# A nanobody against the chemotaxis protein CheW

The surface this nanobody covers on Noviherbaspirillum CheW is largely nonpolar, formed by loops, neighbouring strands and a short helical stretch. All structures and outcomes here come from computation, not experiment.

Target sequence: MDSANSSREASAALSHTPQISPDRAARRARMRDFQTHLVDRMHAARSGADAHVNGLAVVIGGSRYLLDLKQAGEITTVGAITGVPLTADWFLGLSNLRGNLISIIDLARFQGGESTVIEKDSRVVAFAPALGFNCGLLVSRVLGLRNVAEMTLKNPAAAADNPPWLARHYVDQEAQDWTELDLSLITQDSRFLHVGS

Starting nanobody: QVQLVESGGGVVQAGGSLRLSCAASGSLFGDYIMAWYRQAPGNVRRLVAAILSGDDTTNYEDSVRGRFTISRDNAENTVSLQMNSLKPEDTAIYYCNVNNLLRGLSANYQSWGQGTQVTVSS

Structure prediction before any mutation:
Amino acid sequence: MDSANSSREASAALSHTPQISPDRAARRARMRDFQTHLVDRMHAARSGADAHVNGLAVVIGGSRYLLDLKQAGEITTVGAITGVPLTADWFLGLSNLRGNLISIIDLARFQGGESTVIEKDSRVVAFAPALGFNCGLLVSRVLGLRNVAEMTLKNPAAAADNPPWLARHYVDQEAQDWTELDLSLITQDSRFLHVGS
Amino acid sequence: QVQLVESGGGVVQAGGSLRLSCAASGSLFGDYIMAWYRQAPGNVRRLVAAILSGDDTTNYEDSVRGRFTISRDNAENTVSLQMNSLKPEDTAIYYCNVNNLLRGLSANYQSWGQGTQVTVSS
């Protein structure tokens, strides 16, 4: 009679074990809430409600970048992309962002790295309209806002070798490296402006 | 400066067809997109269809895919929109546009036509 209890107890234990632990589910819920409200936080930071310098933190090609909030526009999921023949491989093509065509740029590939894999966490960060470019960056993740005042500016090494749009580098309190990406300067880069191959 | 002239708008019954045409004059710049946008009453202007300068690659709004066909005539610098199986919700002012692939929000790299009215009666 007791061997049947062992089988039912094993089955009951399996049925009571969640597919996702409560701690993991709680972390996912907090991450979704953070990302859901990111647009509001960006608006507050742009308006000067926060006296600290904030940047939009993103991952491109496995590296961490900071975008100026006046240069970053709308953040959206990655929609369908229409490829454009005879263009460079970092020019992914055209996407329809709520009725407007936007050119999708793979900055990782533009810098000579591997092409960015589009996954669930991938996003498009549009250039702010004031820049005059109907472009968006394909990023692997959006990490939210970071306060640059809490980071340490690194001594620029071999600044002559870096393109001007990657001018400043920082280290945060967790020893992670960050690179400031200046979209207003990338729009002046001659290689960026010549998408034809 | 590129100037755009649209034609072919009008009134048509649901299920009917119209063909819009847009002629471009002046110097076209670099790699460009010719497109049709539409603006329904009370709404913002939105893309309908686009075609690239080099190889006739096209992009369509989902609601018109399979019903509308954009085409380009390189010799005459014209873009056309064949609109079949028209529905009342296709009623709008249709605008021809040309813009640069990258700089399409800069005034020197974008031009608009004056628009042509399409009205689809039920």

Numbering runs sequentially along each chain, without an antibody numbering scheme. Mutations are always in the binder, and each candidate is built on and compared with the best design so far, called the reference.

At the outset, the binder's CDR3 residue Leu102 lies against target Phe91, Phe133, Cys135, Phe192, Leu193 and Val195. CDR1 meets target Leu94, CDR2 covers target Val84 and Pro85, and the framework holds the target loop around Gly99.

## 1. L28I

Is L28I expected to keep, gain or lose binding?

Prediction: Likely to lose binding. Neither side chain at this CDR1 position touches CheW steadily. Binder Leu102 loses contact with target Phe192, though the link to the mutation is unclear.

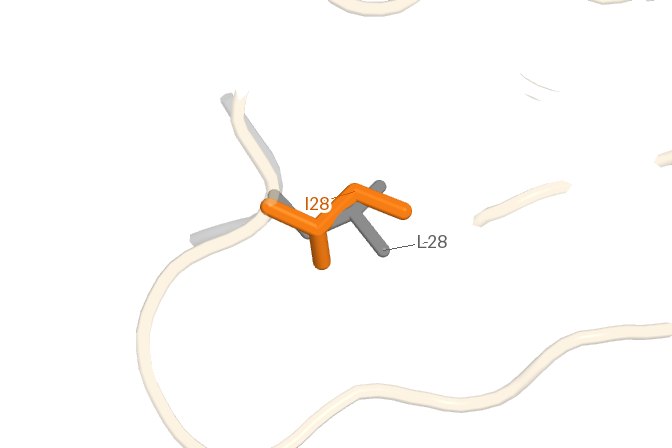
L28I, with the old binder laid onto the new pose and no target residue near enough to draw; close-ups show old side chains gray, new ones orange and target residues blue. Each close-up shows one of several predicted models, with close polar atoms joined by dashes; the description keeps to bonds found in a majority of the models.

## 2. L52E+T57S

Does L52E+T57S favour binding or disfavour it?

Prediction: Strongly disfavours it, and no reliable pose emerges. In the reference, CDR2 residues Leu52 and Thr57 rest against target Val84 and Pro85, respectively. Placing a charge against valine is the likelier cause, although the two mutations are not separated here.

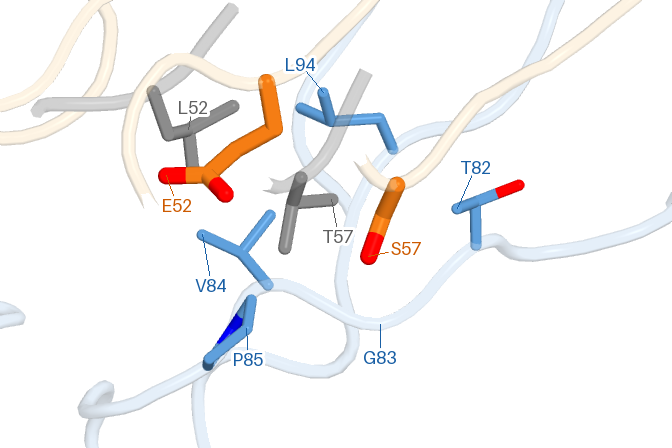
L52E+T57S with target Thr82, Val84, Pro85 and Leu94.

## 3. D31L

What is the impact of D31L on predicted binding strength?

Prediction: It increases. In CDR1, Asp31 only grazes target Val195, while leucine brushes target Thr87, Val195 and Gly196. These contacts are light, so removing a charge beside a nonpolar surface may matter more than new packing. This candidate becomes the reference.

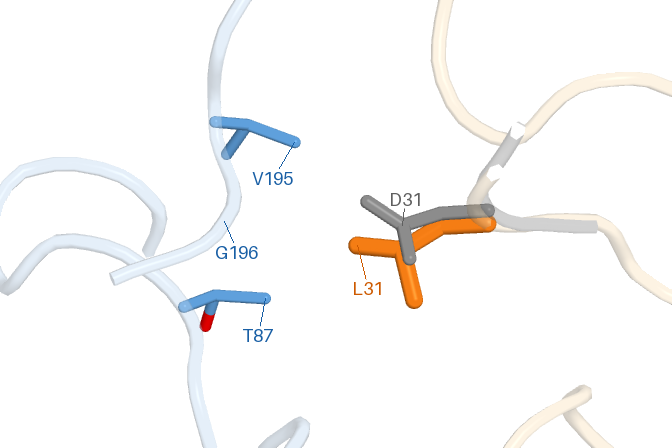
D31L with target Thr87, Val195 and Gly196.

## 4. I33V+L52I+A107I

Should I33V+L52I+A107I keep, gain or lose binding?

Prediction: Likely to gain, in a shifted pose. In CDR3, Ala107 has no steady contact, whereas isoleucine lies along target Gly132, Phe133 and Asn134 and forms a backbone hydrogen bond with Gly132. The smaller Val33 in CDR1 keeps target Leu94 but releases target Leu101. Ile52 in CDR2 keeps target Val84 and adds Leu94.

With the shift, binder Leu105 reaches target Phe91 and binder Leu47 reaches target Asn96. Binder Leu101 trades its contacts with target Phe91, Leu94 and Ser103 for one with Val84. No single mutation can take the credit, and all three are carried forward.

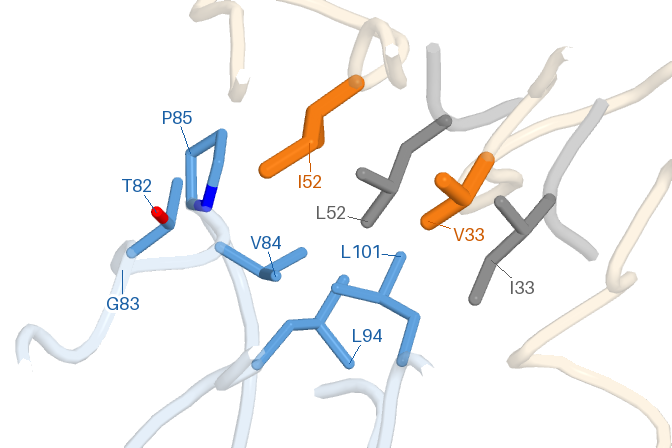
L52I and I33V with target Val84, Pro85, Leu94 and Leu101.

## 5. G54V+Y109N

Is binding favoured or disfavoured by G54V+Y109N?

Prediction: Favoured. Gly54 in CDR2 makes no steady contact, but valine settles against target Pro85 and Leu86. CDR3 position 109 stays out of steady contact as either residue. The added nonpolar packing is the plausible cause, though it is not tested alone. Both mutations enter the reference.

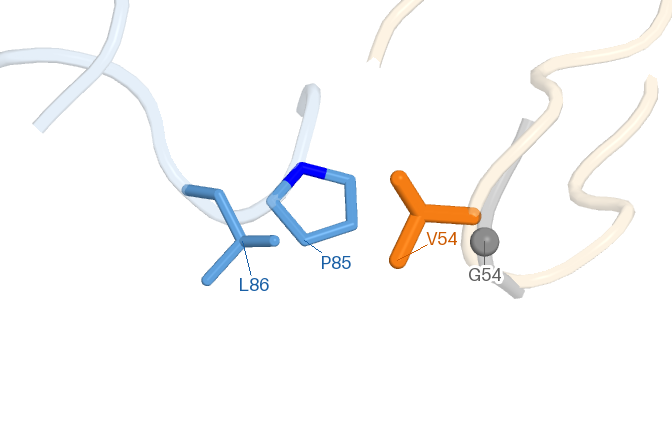
G54V with target Pro85 and Leu86.

## 6. L28I+T57S+N99V

How does L28I+T57S+N99V affect predicted binding strength?

Prediction: It is essentially unaffected. Positions 28 and 99 (CDR3) lack steady contacts before and after, and position 57 skims target Thr82 either way. Elsewhere, changes may cancel: binder Ile52 and Leu101 pick up target Leu94 and Phe91, while binder Leu31 and Val54 lose target Val84 and Leu86. The reference stays.

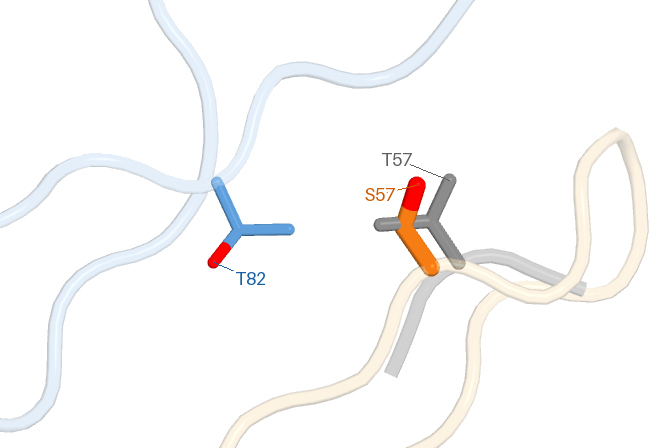
T57S with target Thr82.

## 7. V33E+L105A

Would V33E+L105A be expected to keep, gain or lose binding?

Prediction: Likely to lose heavily, with no dependable pose. By now, binder Leu105 occupies the hydrophobic patch of target Phe91, Phe133, Cys135, Phe192 and Val195, which Leu102 covered at the start. Alanine would leave much of it uncovered, while Glu33 would bring a charge to target Leu94, where valine fits. Either could account for the loss.

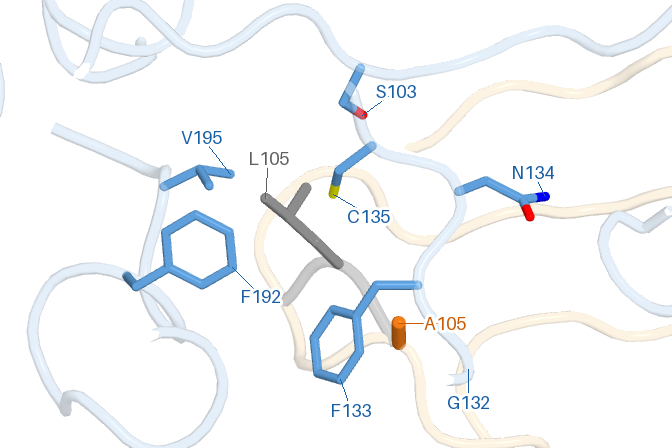
L105A, laid onto the earlier design's pose, with target Phe133, Cys135, Phe192 and Val195.

## 8. D55M+S106M+Q110S

Does D55M+S106M+Q110S work for binding or against it?

Prediction: Against it. The methionines at 55 in CDR2 and 106 in CDR3 meet only the existing partners, target Pro85 and Phe133. Ser110 gives up glutamine's faint contact with target Asn134, and binder Ile52 gains target Leu94. These small changes do not clearly explain the loss.

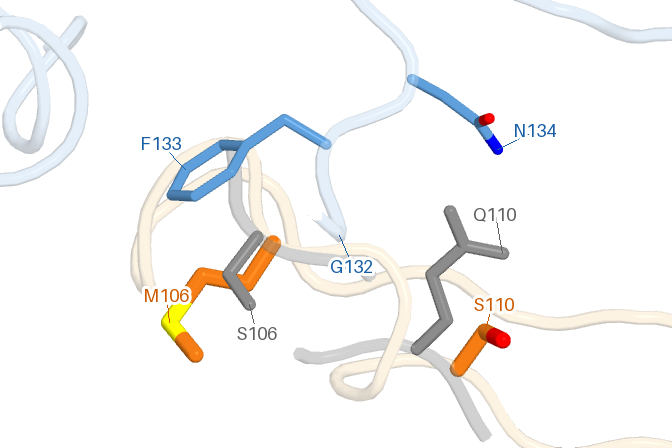
S106M and Q110S with target Gly132, Phe133 and Asn134.

## 9. L105H

What does L105H do to predicted binding strength?

Prediction: It decreases. Histidine keeps most of leucine's partners, exchanges target Phe91 for target Ile105, and hydrogen-bonds to target Ser103 and the Phe192 backbone. Those bonds apparently fail to repay the cost of burying a polar ring in a hydrophobic patch.

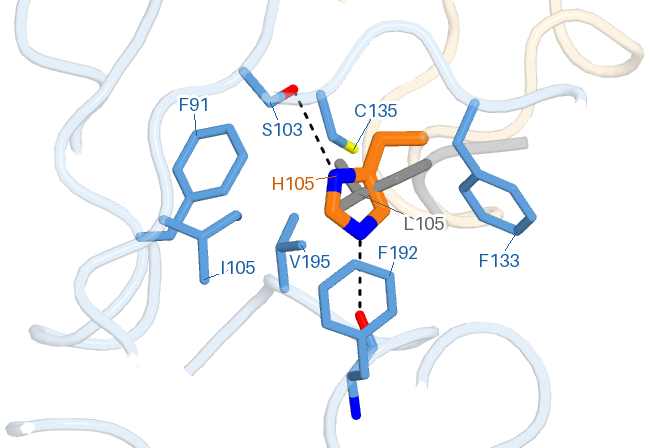
L105H with target Phe91, Ser103, Phe133, Cys135 and Phe192.

## 10. L31E+I52S

Is L31E+I52S likely to keep, gain or lose binding?

Prediction: Likely to lose a great deal, and the pose becomes uncertain. Binder Leu31 and Ile52 both press against target Val84 in the reference. Substituting a charged residue and a small polar one probably strips that valine of its nonpolar cover, though their separate effects are unknown.

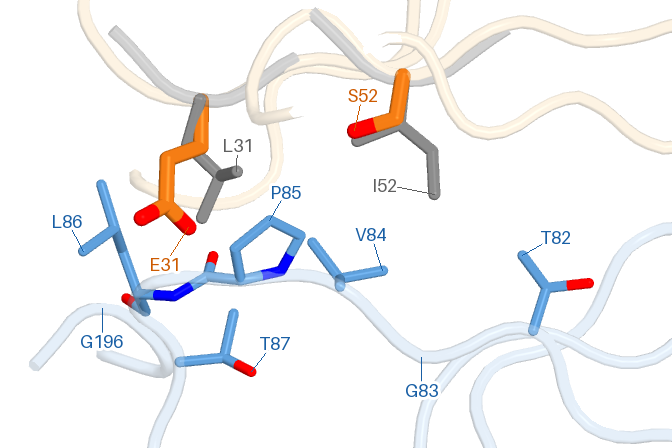
L31E+I52S, laid onto the earlier design's pose, with target Val84, Pro85, Leu86 and Thr87.

## 11. L28I+N100D

Does L28I+N100D favour binding or disfavour it?

Prediction: Neither, it seems. Position 28 in CDR1 and position 100 in CDR3 have no lasting target contact before or after, which may be why the new charge is tolerated. The reference is unchanged.

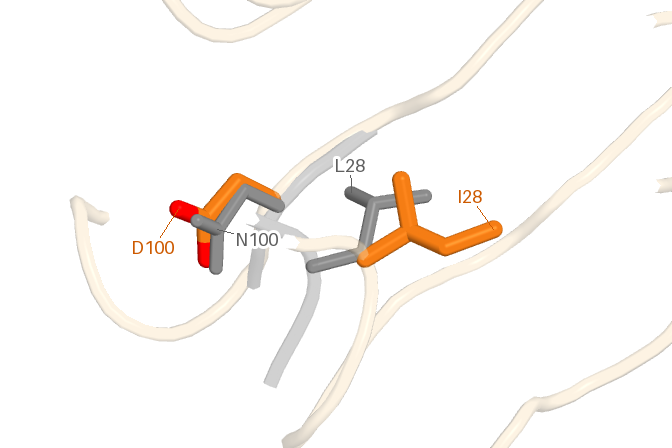
L28I+N100D, with no target residue close enough to draw.

## 12. T57S

What is the impact of T57S alone on predicted binding strength?

Prediction: It stays about the same. Threonine and serine both just brush target Thr82, so the lost methyl group seems to contribute little in this pose. The reference keeps threonine.

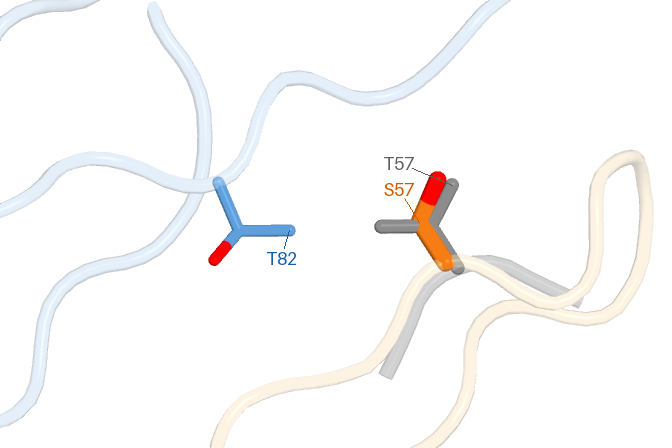
T57S beside target Thr82.

## 13. I52F

Can I52F be expected to keep, gain or lose binding?

Prediction: Likely to lose substantially. Phenylalanine touches target Thr82 and Leu94 in addition to isoleucine's partner, Val84. More contact need not mean a better fit: the rigid ring is probably too bulky for a site that accepts leucine and isoleucine.

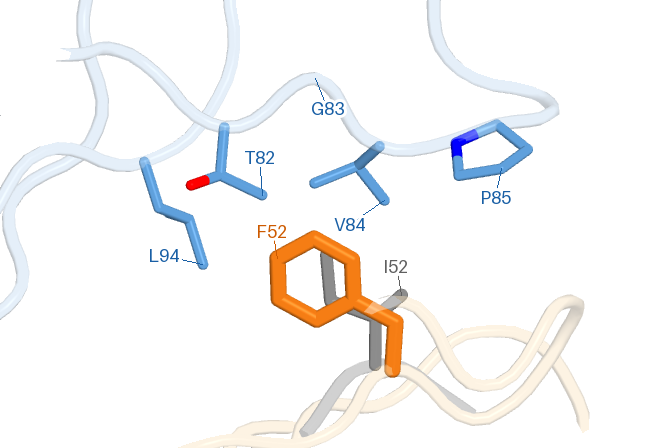
I52F with target Thr82, Val84 and Leu94.

## 14. L31R+L102I

Does L31R+L102I help binding or hinder it?

Prediction: Hinders it. Arg31 abandons leucine's contact with target Val84 to lie against target Leu86 and hydrogen-bond to its backbone, while binder Val54 loses Leu86. In CDR3, Leu102 has no steady partner and isoleucine only grazes target His194. Binder Gly104 gains a backbone hydrogen bond with target Leu193. The lost nonpolar packing may outweigh both new bonds.

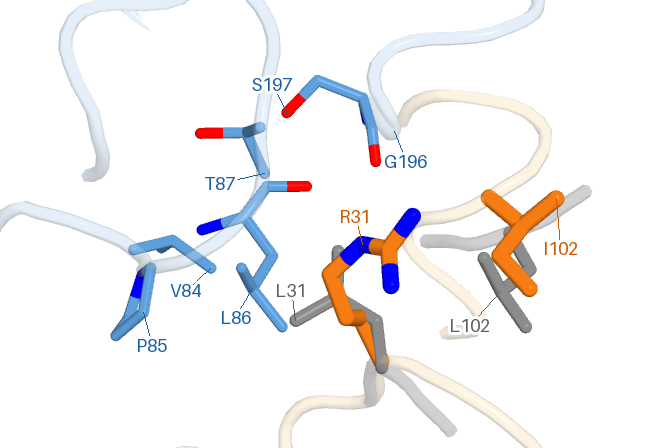
L31R+L102I with target Val84, Leu86, Thr87 and Gly196.

## 15. F29S+T57S

How does predicted binding strength respond to F29S+T57S?

Prediction: It hardly moves. Neither phenylalanine nor serine at CDR1 position 29 engages CheW steadily, and position 57 keeps its light touch on target Thr82. The reference stands.

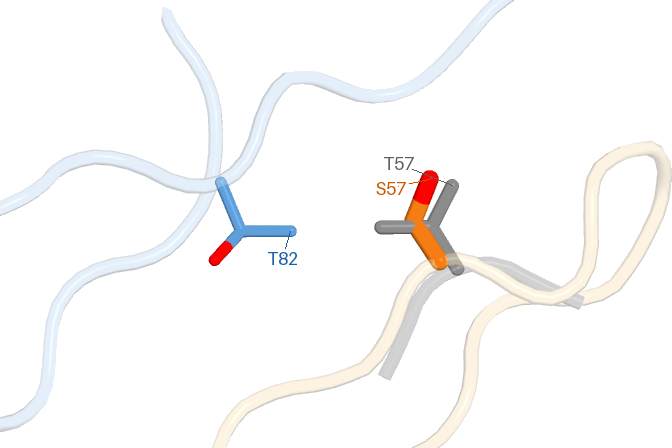
T57S next to target Thr82.

## 16. L101F+I107F

Is L101F+I107F expected to keep, gain or lose binding?

Prediction: Likely to lose. In CDR3, binder Leu101 skims target Val84, Phe91 and Val195, whereas phenylalanine sits firmly against target Phe91 and Leu94. Phe107 retains isoleucine's contacts with target Gly132, Phe133 and Asn134, including the backbone hydrogen bond. The contacts offer no clear explanation, though the rings may crowd the interface.

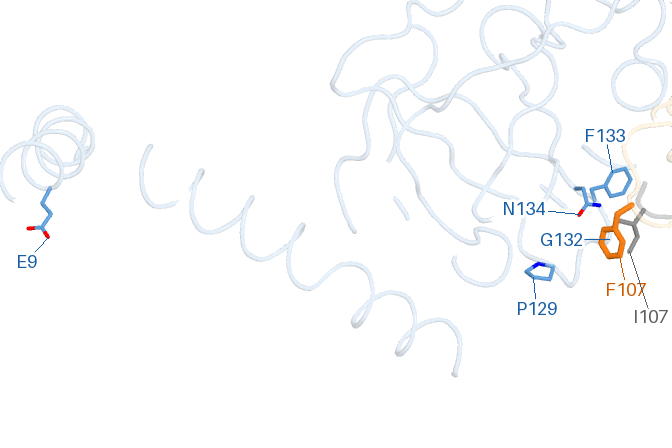
I107F with target Pro129, Gly132, Phe133 and Asn134.

## The resulting design

The best design is candidate 5, carrying D31L+I33V+L52I+G54V+A107I+Y109N. It is predicted to bind far better than the starting nanobody, and its interface is modelled with confidence.

Final sequence: QVQLVESGGGVVQAGGSLRLSCAASGSLFGLYVMAWYRQAPGNVRRLVAAIISVDDTTNYEDSVRGRFTISRDNAENTVSLQMNSLKPEDTAIYYCNVNNLLRGLSINNQSWGQGTQVTVSS

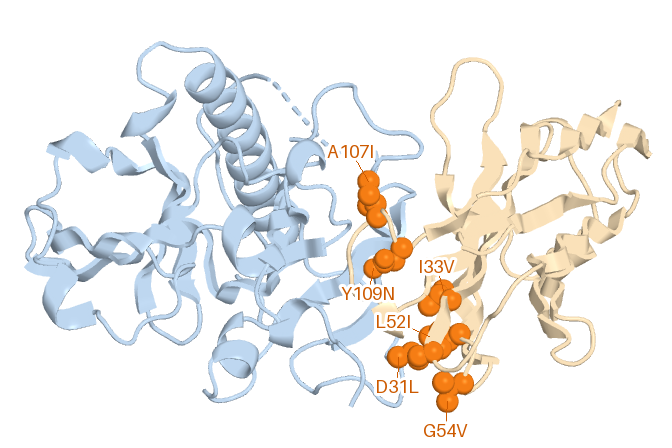
The whole final complex, with the target pale blue, the binder pale orange and side chains that differ from the start as orange spheres.

## What does CheW want from a binder?

The predictions favour medium-sized aliphatic side chains on the target's nonpolar patches. Binder Leu105 fills the patch of target Phe91, Phe133, Cys135, Phe192 and Val195. Beside it, binder Ser106 touches target Phe133, and Ile107 adds packing and a backbone hydrogen bond to target Gly132. Binder Leu31 and Ile52 cover target Val84, Val33 meets target Leu94, and Val54 covers target Pro85 and Leu86, with Asp55 also against Pro85.

Binder Arg46 and Leu47 hydrogen-bond to the backbone of target Arg98 and Gly99, and binder Asn59 to target Thr82. These persist from the start, but their importance is untested.

The predictions argue against charged or polar residues at binder positions 31, 33, 52 and 105, and against shrinking 105, although several of these changes are seen only in combination. They also disfavour phenylalanine at 52, or at 101 and 107 together. Positions 29, 57, 99 and 100 appear to tolerate the substitutions tried in the final pose. On this surface, a close nonpolar fit seems to count for more than extra bulk or extra hydrogen bonds.